The target is a GIY-YIG domain-containing protein from the Bacteroidota/Chlorobiota group.

Target sequence: MKKFYVYILTNINKTVLYTGFTDDIVRRIQEHKDKKYEGFTNFYNVNRLVYFETHITVEYAMKRENQLKKWNRSWKNNLINKLNPDWKDLSENFNKKLTDLEFLELLFKNLNNPNRDSRLHGNEPEI

Starting minibinder sequence: SEEEKEENKKAILRLIKLLEKMAEKTPDDDKKGIYGRMKNVLINMYEKGNASSDIEERIEKIEKKLQQ

Predicted complex (target, then binder):
């Protein structure tokens, strides 16, 4: 099943937000970190992944990206804070793949407080 | 060993059944979602048939805590 991702990046000081869309979140974030793209994100070092969400159709992902781009900073902050209150770089989980058992234990640990651990967003098993 | 694989599979299946029961009983949609995600991981583990010696113990720990 093809997946599409809408994501938000920030810089180290959390003063800038960038919203984007991709069908390959791991590659896209690595490209931002490698400064492959000219322009805004490269110039301001906006490469820390603080939020992403998954969609099954490109049309919904594009609509969601456009919606988020129009949101004011306060609304984006609230969205990020709800799922990633520590504003951790979620891409750090891409290279720390959990075993199935470790991921199971992480899910159980967060049963009463879902989505407070950023590792829940980068370690879904491939099925 | 084959014996370890069989014990792991028994523990995994038992936890799957417990999660299905808990998902039916809870009115909390967030918990239903987490139970479903846990079940999907367990189904994948069951199909792989992993023989790791610590799987049964760690599965049973989760099972016991869910029953508290």

All structures and effects on binding described here are predicted by computation, not measured in a laboratory.

## Variant 1

L15->Y/V41->F/D54->A is predicted to weaken binding relative to the starting design, which remains the parent. Binder V41, on helix 2, sits against target D100, F103 and P125, while binder L15 and D54 only graze the target. Phenylalanine may be too bulky for the valine site, but the variant cannot be placed reliably and no replacement is isolated.

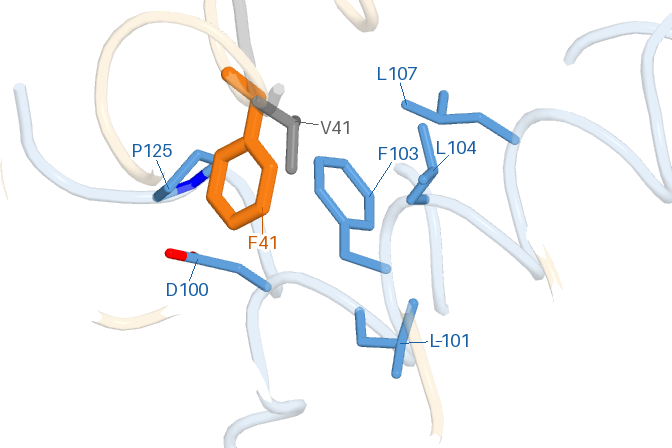
V41->F overlaid on the parent's pose near target D100, F103 and P125, with the old side chain gray, the new one orange and target residues blue. The close-ups each come from a single predicted structure, whose polar contacts are dashed; the text follows the consensus of the predictions, so the two can differ.

## Variant 2

D30->W/L42->I/K65->W is predicted to be deleterious and is dropped. In the parent, these positions meet target P114, L104 and F108, respectively. The large indoles or isoleucine's different branching could disturb that fit, though the new contacts are uncertain.

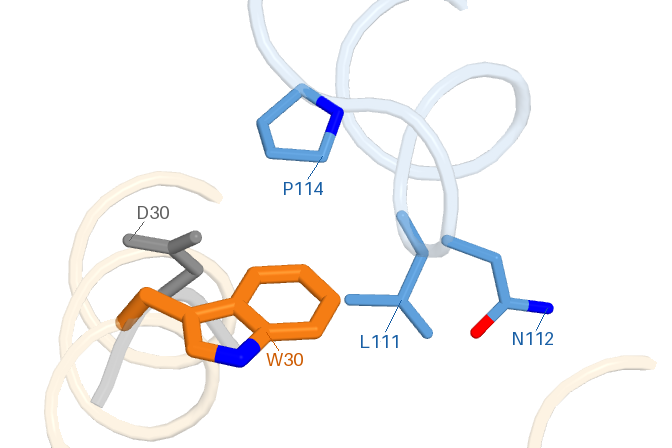
D30->W superimposed on the parent's pose, with target L111, N112 and P114.

## Variant 3

R37->Q is predicted to be neutral, so the parent stays. The binder's arginine lies against target L107, hydrogen bonds to the L120 backbone and forms a salt bridge with E124. Glutamine cannot keep a salt bridge, and with the variant's position unresolved, the contacts do not explain this tolerance.

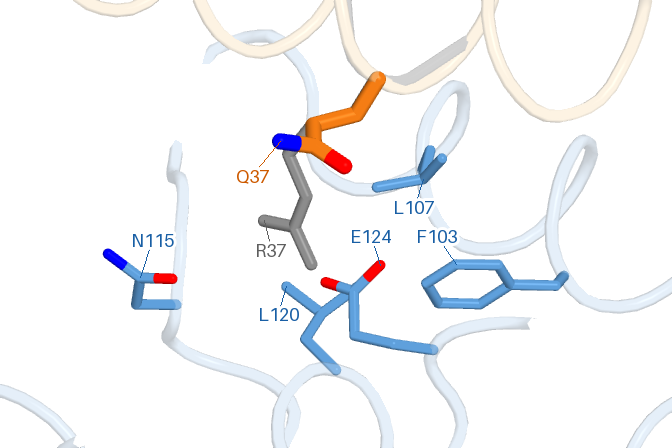
R37->Q overlaid on the parent's pose beside target L107, L120 and E124.

## Variant 4

D30->E leaves predicted binding about the same and is not kept. The binder's aspartate rests on target P114, whereas the longer glutamate keeps the charge but only brushes the proline. That packing appears to contribute little.

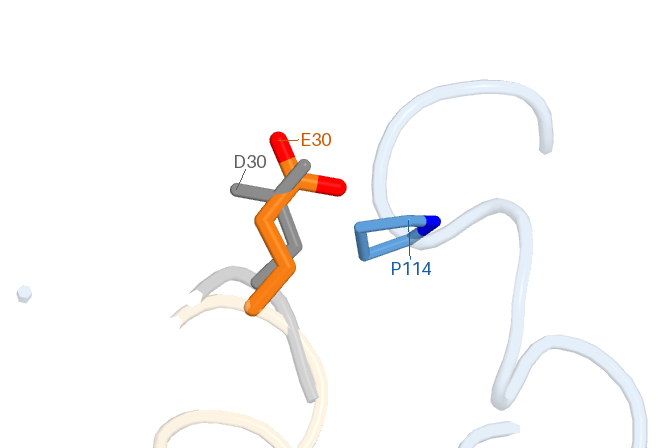
D30->E next to target P114.

## Variant 5

The combination V41->Q/M45->N/L66->H is predicted to weaken binding and is discarded. Binder V41 and M45 together cover target D100, L101, F103 and P125, and binder L66, on helix 3, meets target F108. Polar groups are costly to bury without hydrogen-bond partners, a possible explanation that the uncertain model cannot confirm.

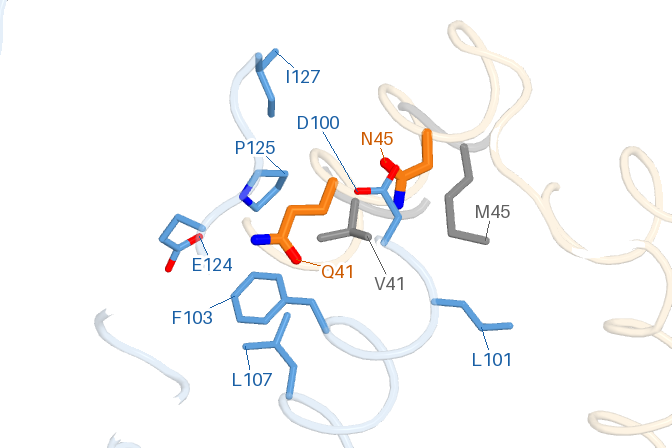
V41->Q and M45->N laid over the parent's pose near target D100, L101, F103 and P125.

## Variant 6

M38->F is predicted to be deleterious, and methionine stays. From binder helix 2, it nestles among target L104, L107 and F108. No dependable arrangement emerges for the variant, but a flexible chain may fit this hydrophobic patch better than a rigid ring.

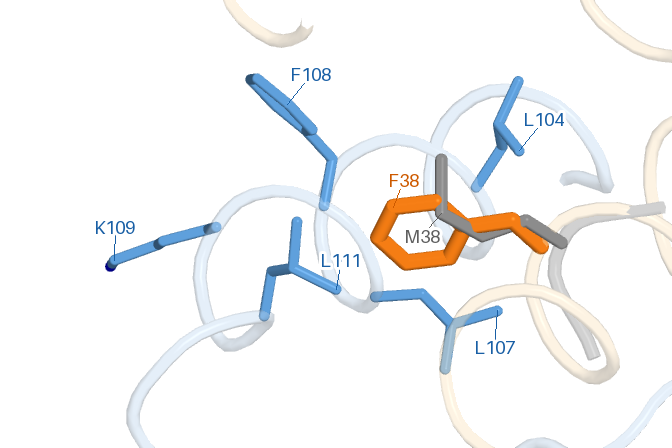
M38->F on the parent's pose among target L104, L107 and F108.

## Variant 7

With D30->E/K31->R/L42->H, binding is predicted to weaken, and the parent is retained. Binder K31 hydrogen bonds to target N112 and binder L42 contacts target L104; where their replacements sit is unclear. Since D30->E alone is neutral, suspicion falls on the other changes, particularly a polar histidine facing a leucine.

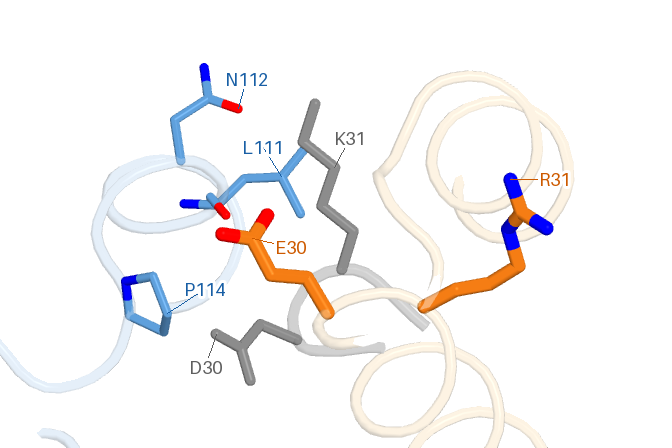
K31->R and D30->E overlaid on the parent's pose, with target L111, N112 and P114.

## Variant 8

L66->Y is predicted to weaken binding and is not adopted. The binder's leucine leans on target F108. Aromatic rings can pair well, but tyrosine's size or hydroxyl may be awkward here; the modelled complex is too uncertain to tell.

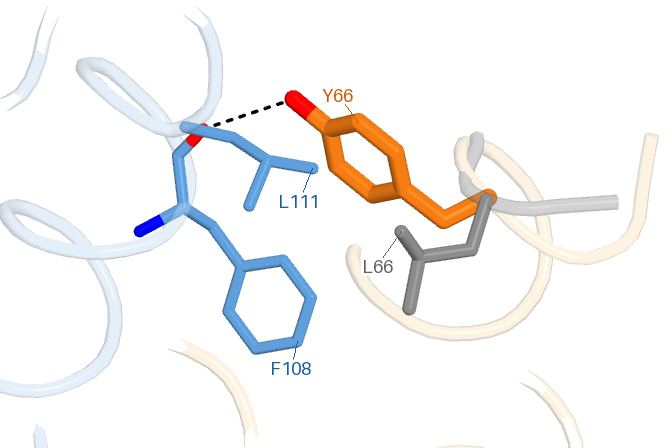
L66->Y with target F108 and L111.

## Variant 9

E24->Q/G33->A/Y35->M is predicted to be beneficial and becomes the parent. Binder positions 24 and 33 have no consistent target contact before or after, and methionine takes over tyrosine's packing against target L111. Binder V41 and I62 lose their contacts with target P125 and E105, respectively, so the contacts do not explain the gain. Alanine may steady helix 2 better than glycine, but its effect is not isolated.

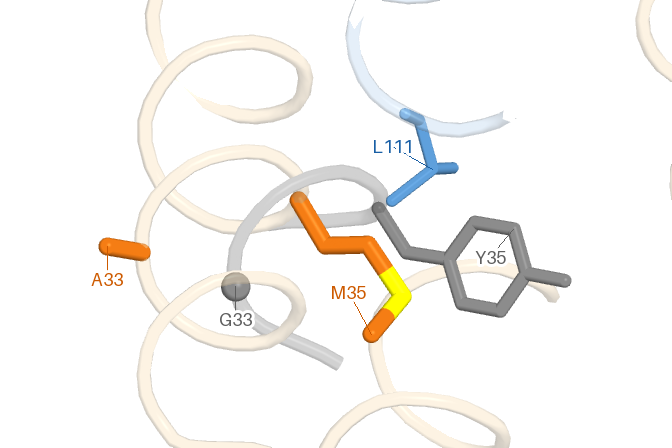
Y35->M and G33->A, shown with target L111.

## Variant 10

N40->Q is predicted to be neutral and is not carried forward. Neither amide engages the target steadily from binder helix 2 in this pose, consistent with the extra length making little difference.

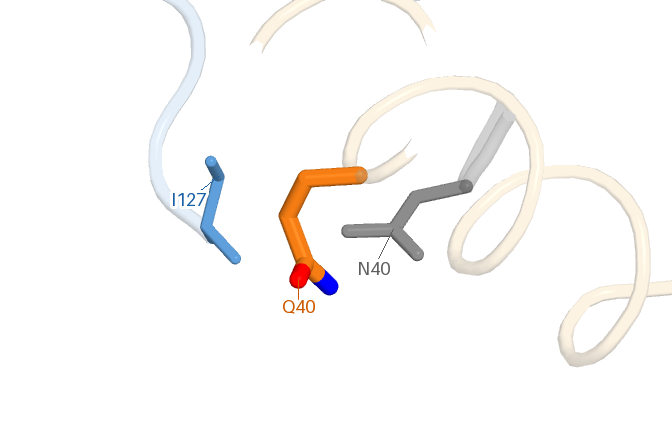
N40->Q with target I127.

## Variant 11

The predicted effect of E47->D is neutral, leaving the parent unchanged. The replacement shortens an acidic side chain on binder helix 2, and neither version has a lasting partner on the target.

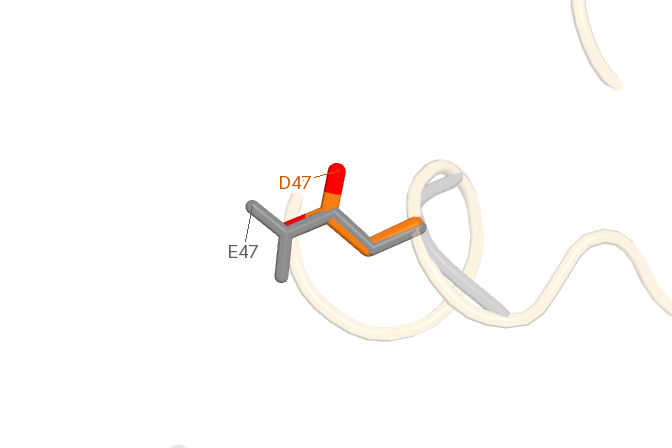
E47->D with the parent laid onto the new pose and no target residue near enough to draw.

## Variant 12

V41->L/K65->I/L66->Y is predicted to be strongly deleterious and is dropped. In the parent, binder V41 touches target D100 and F103, while binder K65 and L66 both meet target F108. The variant has no trustworthy placement. L66->Y, unfavorable alone in the previous parent, may contribute, as may the added bulk at position 41.

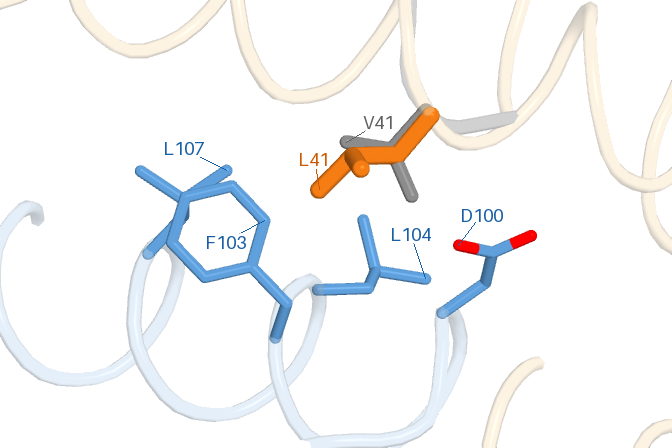
V41->L superimposed on the parent's pose near target D100, F103, L104 and L107.

## Variant 13

R37->D/L42->W/I62->T is predicted to weaken binding greatly, so the parent stands. The original side chains lie against target L107, L104 and F108. Although the new geometry is unresolved, a short acid, a bulky indole and a smaller, polar threonine could each suit this hydrophobic surface poorly.

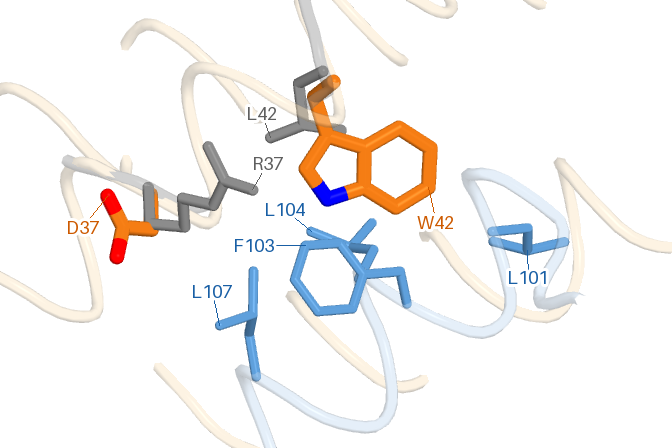
R37->D and L42->W on the parent's pose, with target L101, F103, L104 and L107.

## Variant 14

N44->R is predicted to be neutral and is not kept. The binder's asparagine hydrogen bonds to target D100. Arginine instead forms a salt bridge with it and lies along both it and target P125, which binder V41 also regains. The cost of desolvating and ordering a long charged chain may offset these contacts.

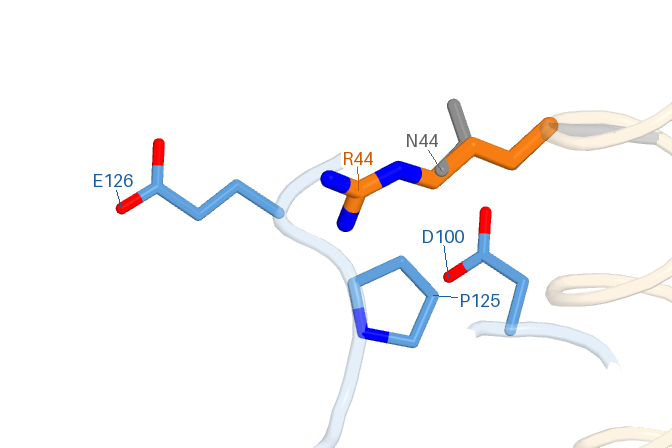
N44->R near target D100, P125 and E126, with the parent laid onto the new pose.

## Variant 15

For L15->V/K31->M/L42->I, the prediction is strongly deleterious, and the parent is retained. Binder L15 has no regular target contact, while binder K31 and L42 rest on target L111 and L104, respectively. The new contacts cannot be assigned. L42->I also appears in variant 2, hinting that leucine's shape matters, but it is never tested alone.

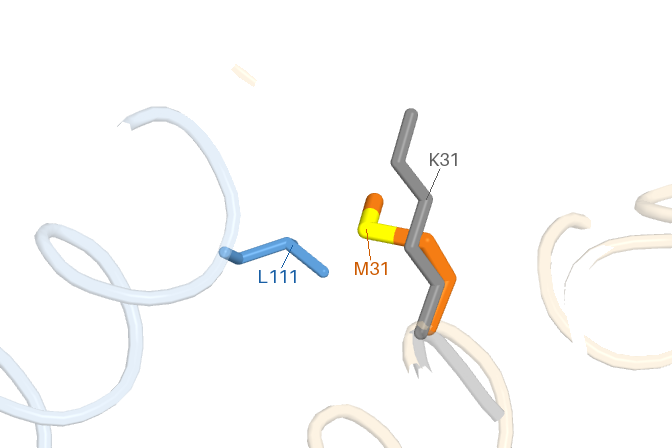
K31->M overlaid on the parent's pose beside target L111.

## Variant 16

M45->R is predicted to strengthen binding greatly and gives the new parent. The binder's methionine packs against target D100 and L101, whereas arginine only skims them, and the binder shifts. On helix 1, binder I16 now reaches target M1 and I56, and binder E20 reaches target H55. Meanwhile, binder M35 leaves target L111, and binder N44 loses its hydrogen bond to target D100. The gain seems to come from the new pose recruiting helix 1, more than from arginine's own contacts.

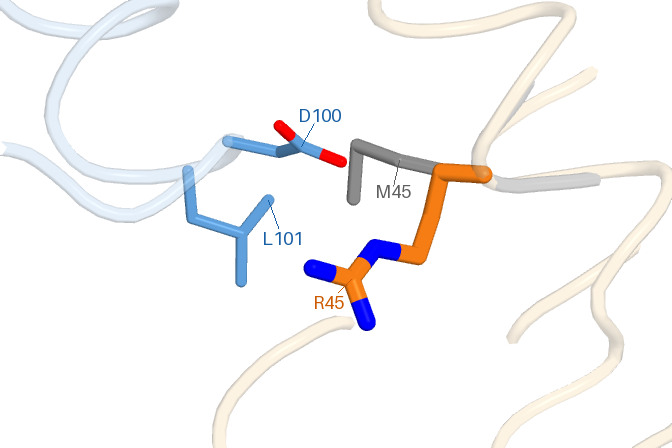
M45->R beside target D100 and L101, with the parent laid onto the new pose.

## Variant 17

In this parent, E47->D is predicted to be beneficial and is kept. Binder E47 now has a salt bridge with target K3. Aspartate preserves it and adds a hydrogen bond to the backbone of target M1. Binder L13 also gains contact with that methionine, while binder D30 and I34 lose target P114. The same replacement is neutral in variant 11, probably because the shorter acid helps only once the target's N-terminus is within reach.

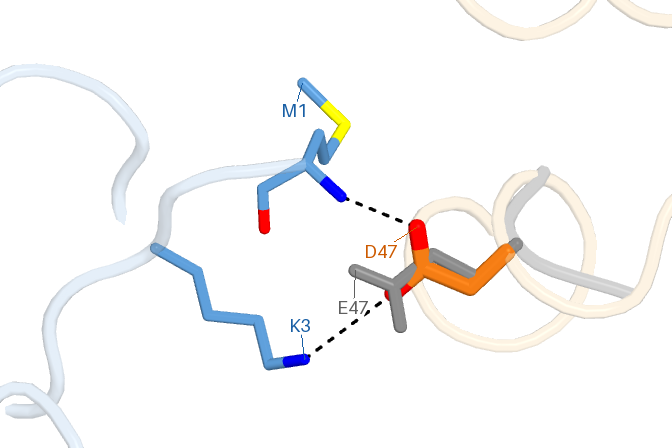
E47->D with target M1 and K3.

## Final design

Variant 17 is the best overall, carrying E24->Q/G33->A/Y35->M/M45->R/E47->D. It is predicted to bind far better than the starting design, and its interface is modelled with confidence.

Final sequence: SEEEKEENKKAILRLIKLLEKMAQKTPDDDKKAIMGRMKNVLINRYDKGNASSDIEERIEKIEKKLQQ

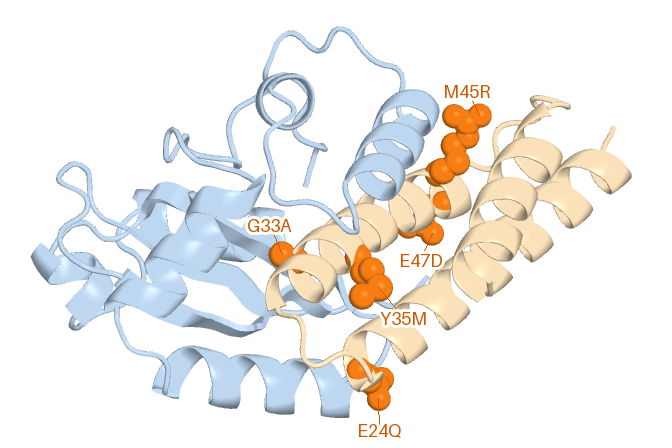
The whole final complex, with the target pale blue, the binder pale orange and side chains that differ from the start as orange spheres.

## What the target wants

The predictions favor nonpolar, nonaromatic side chains against the target's F103, L104, L107, F108 and L111. Binder I34, M35, M38, V41 and L42 supply these from helix 2, and I62 and L66 from helix 3. Around them, binder D29, D30, R37, D47 and R58 form salt bridges with target R64, K82, E124, K3 and E105, respectively, although R37 tolerates glutamine in the starting design.

They also favor the broader pose that accompanies arginine at binder position 45, with a short acid at 47. Hydrophobic binder L13 and I16 cover target M1, while polar binder E20, K39 and N40 hydrogen bond along target T54 to T57. Binder Q24 and A33, initially without steady partners, end up against target Y60 and Y51.

The predictions argue against phenylalanine at binder position 38 and tyrosine at 66, each deleterious alone. Every variant altering binder V41 or L42 also fares worse, though always alongside other replacements. They favor keeping this hydrophobic core intact and revisiting neutral replacements at its edge whenever the pose shifts.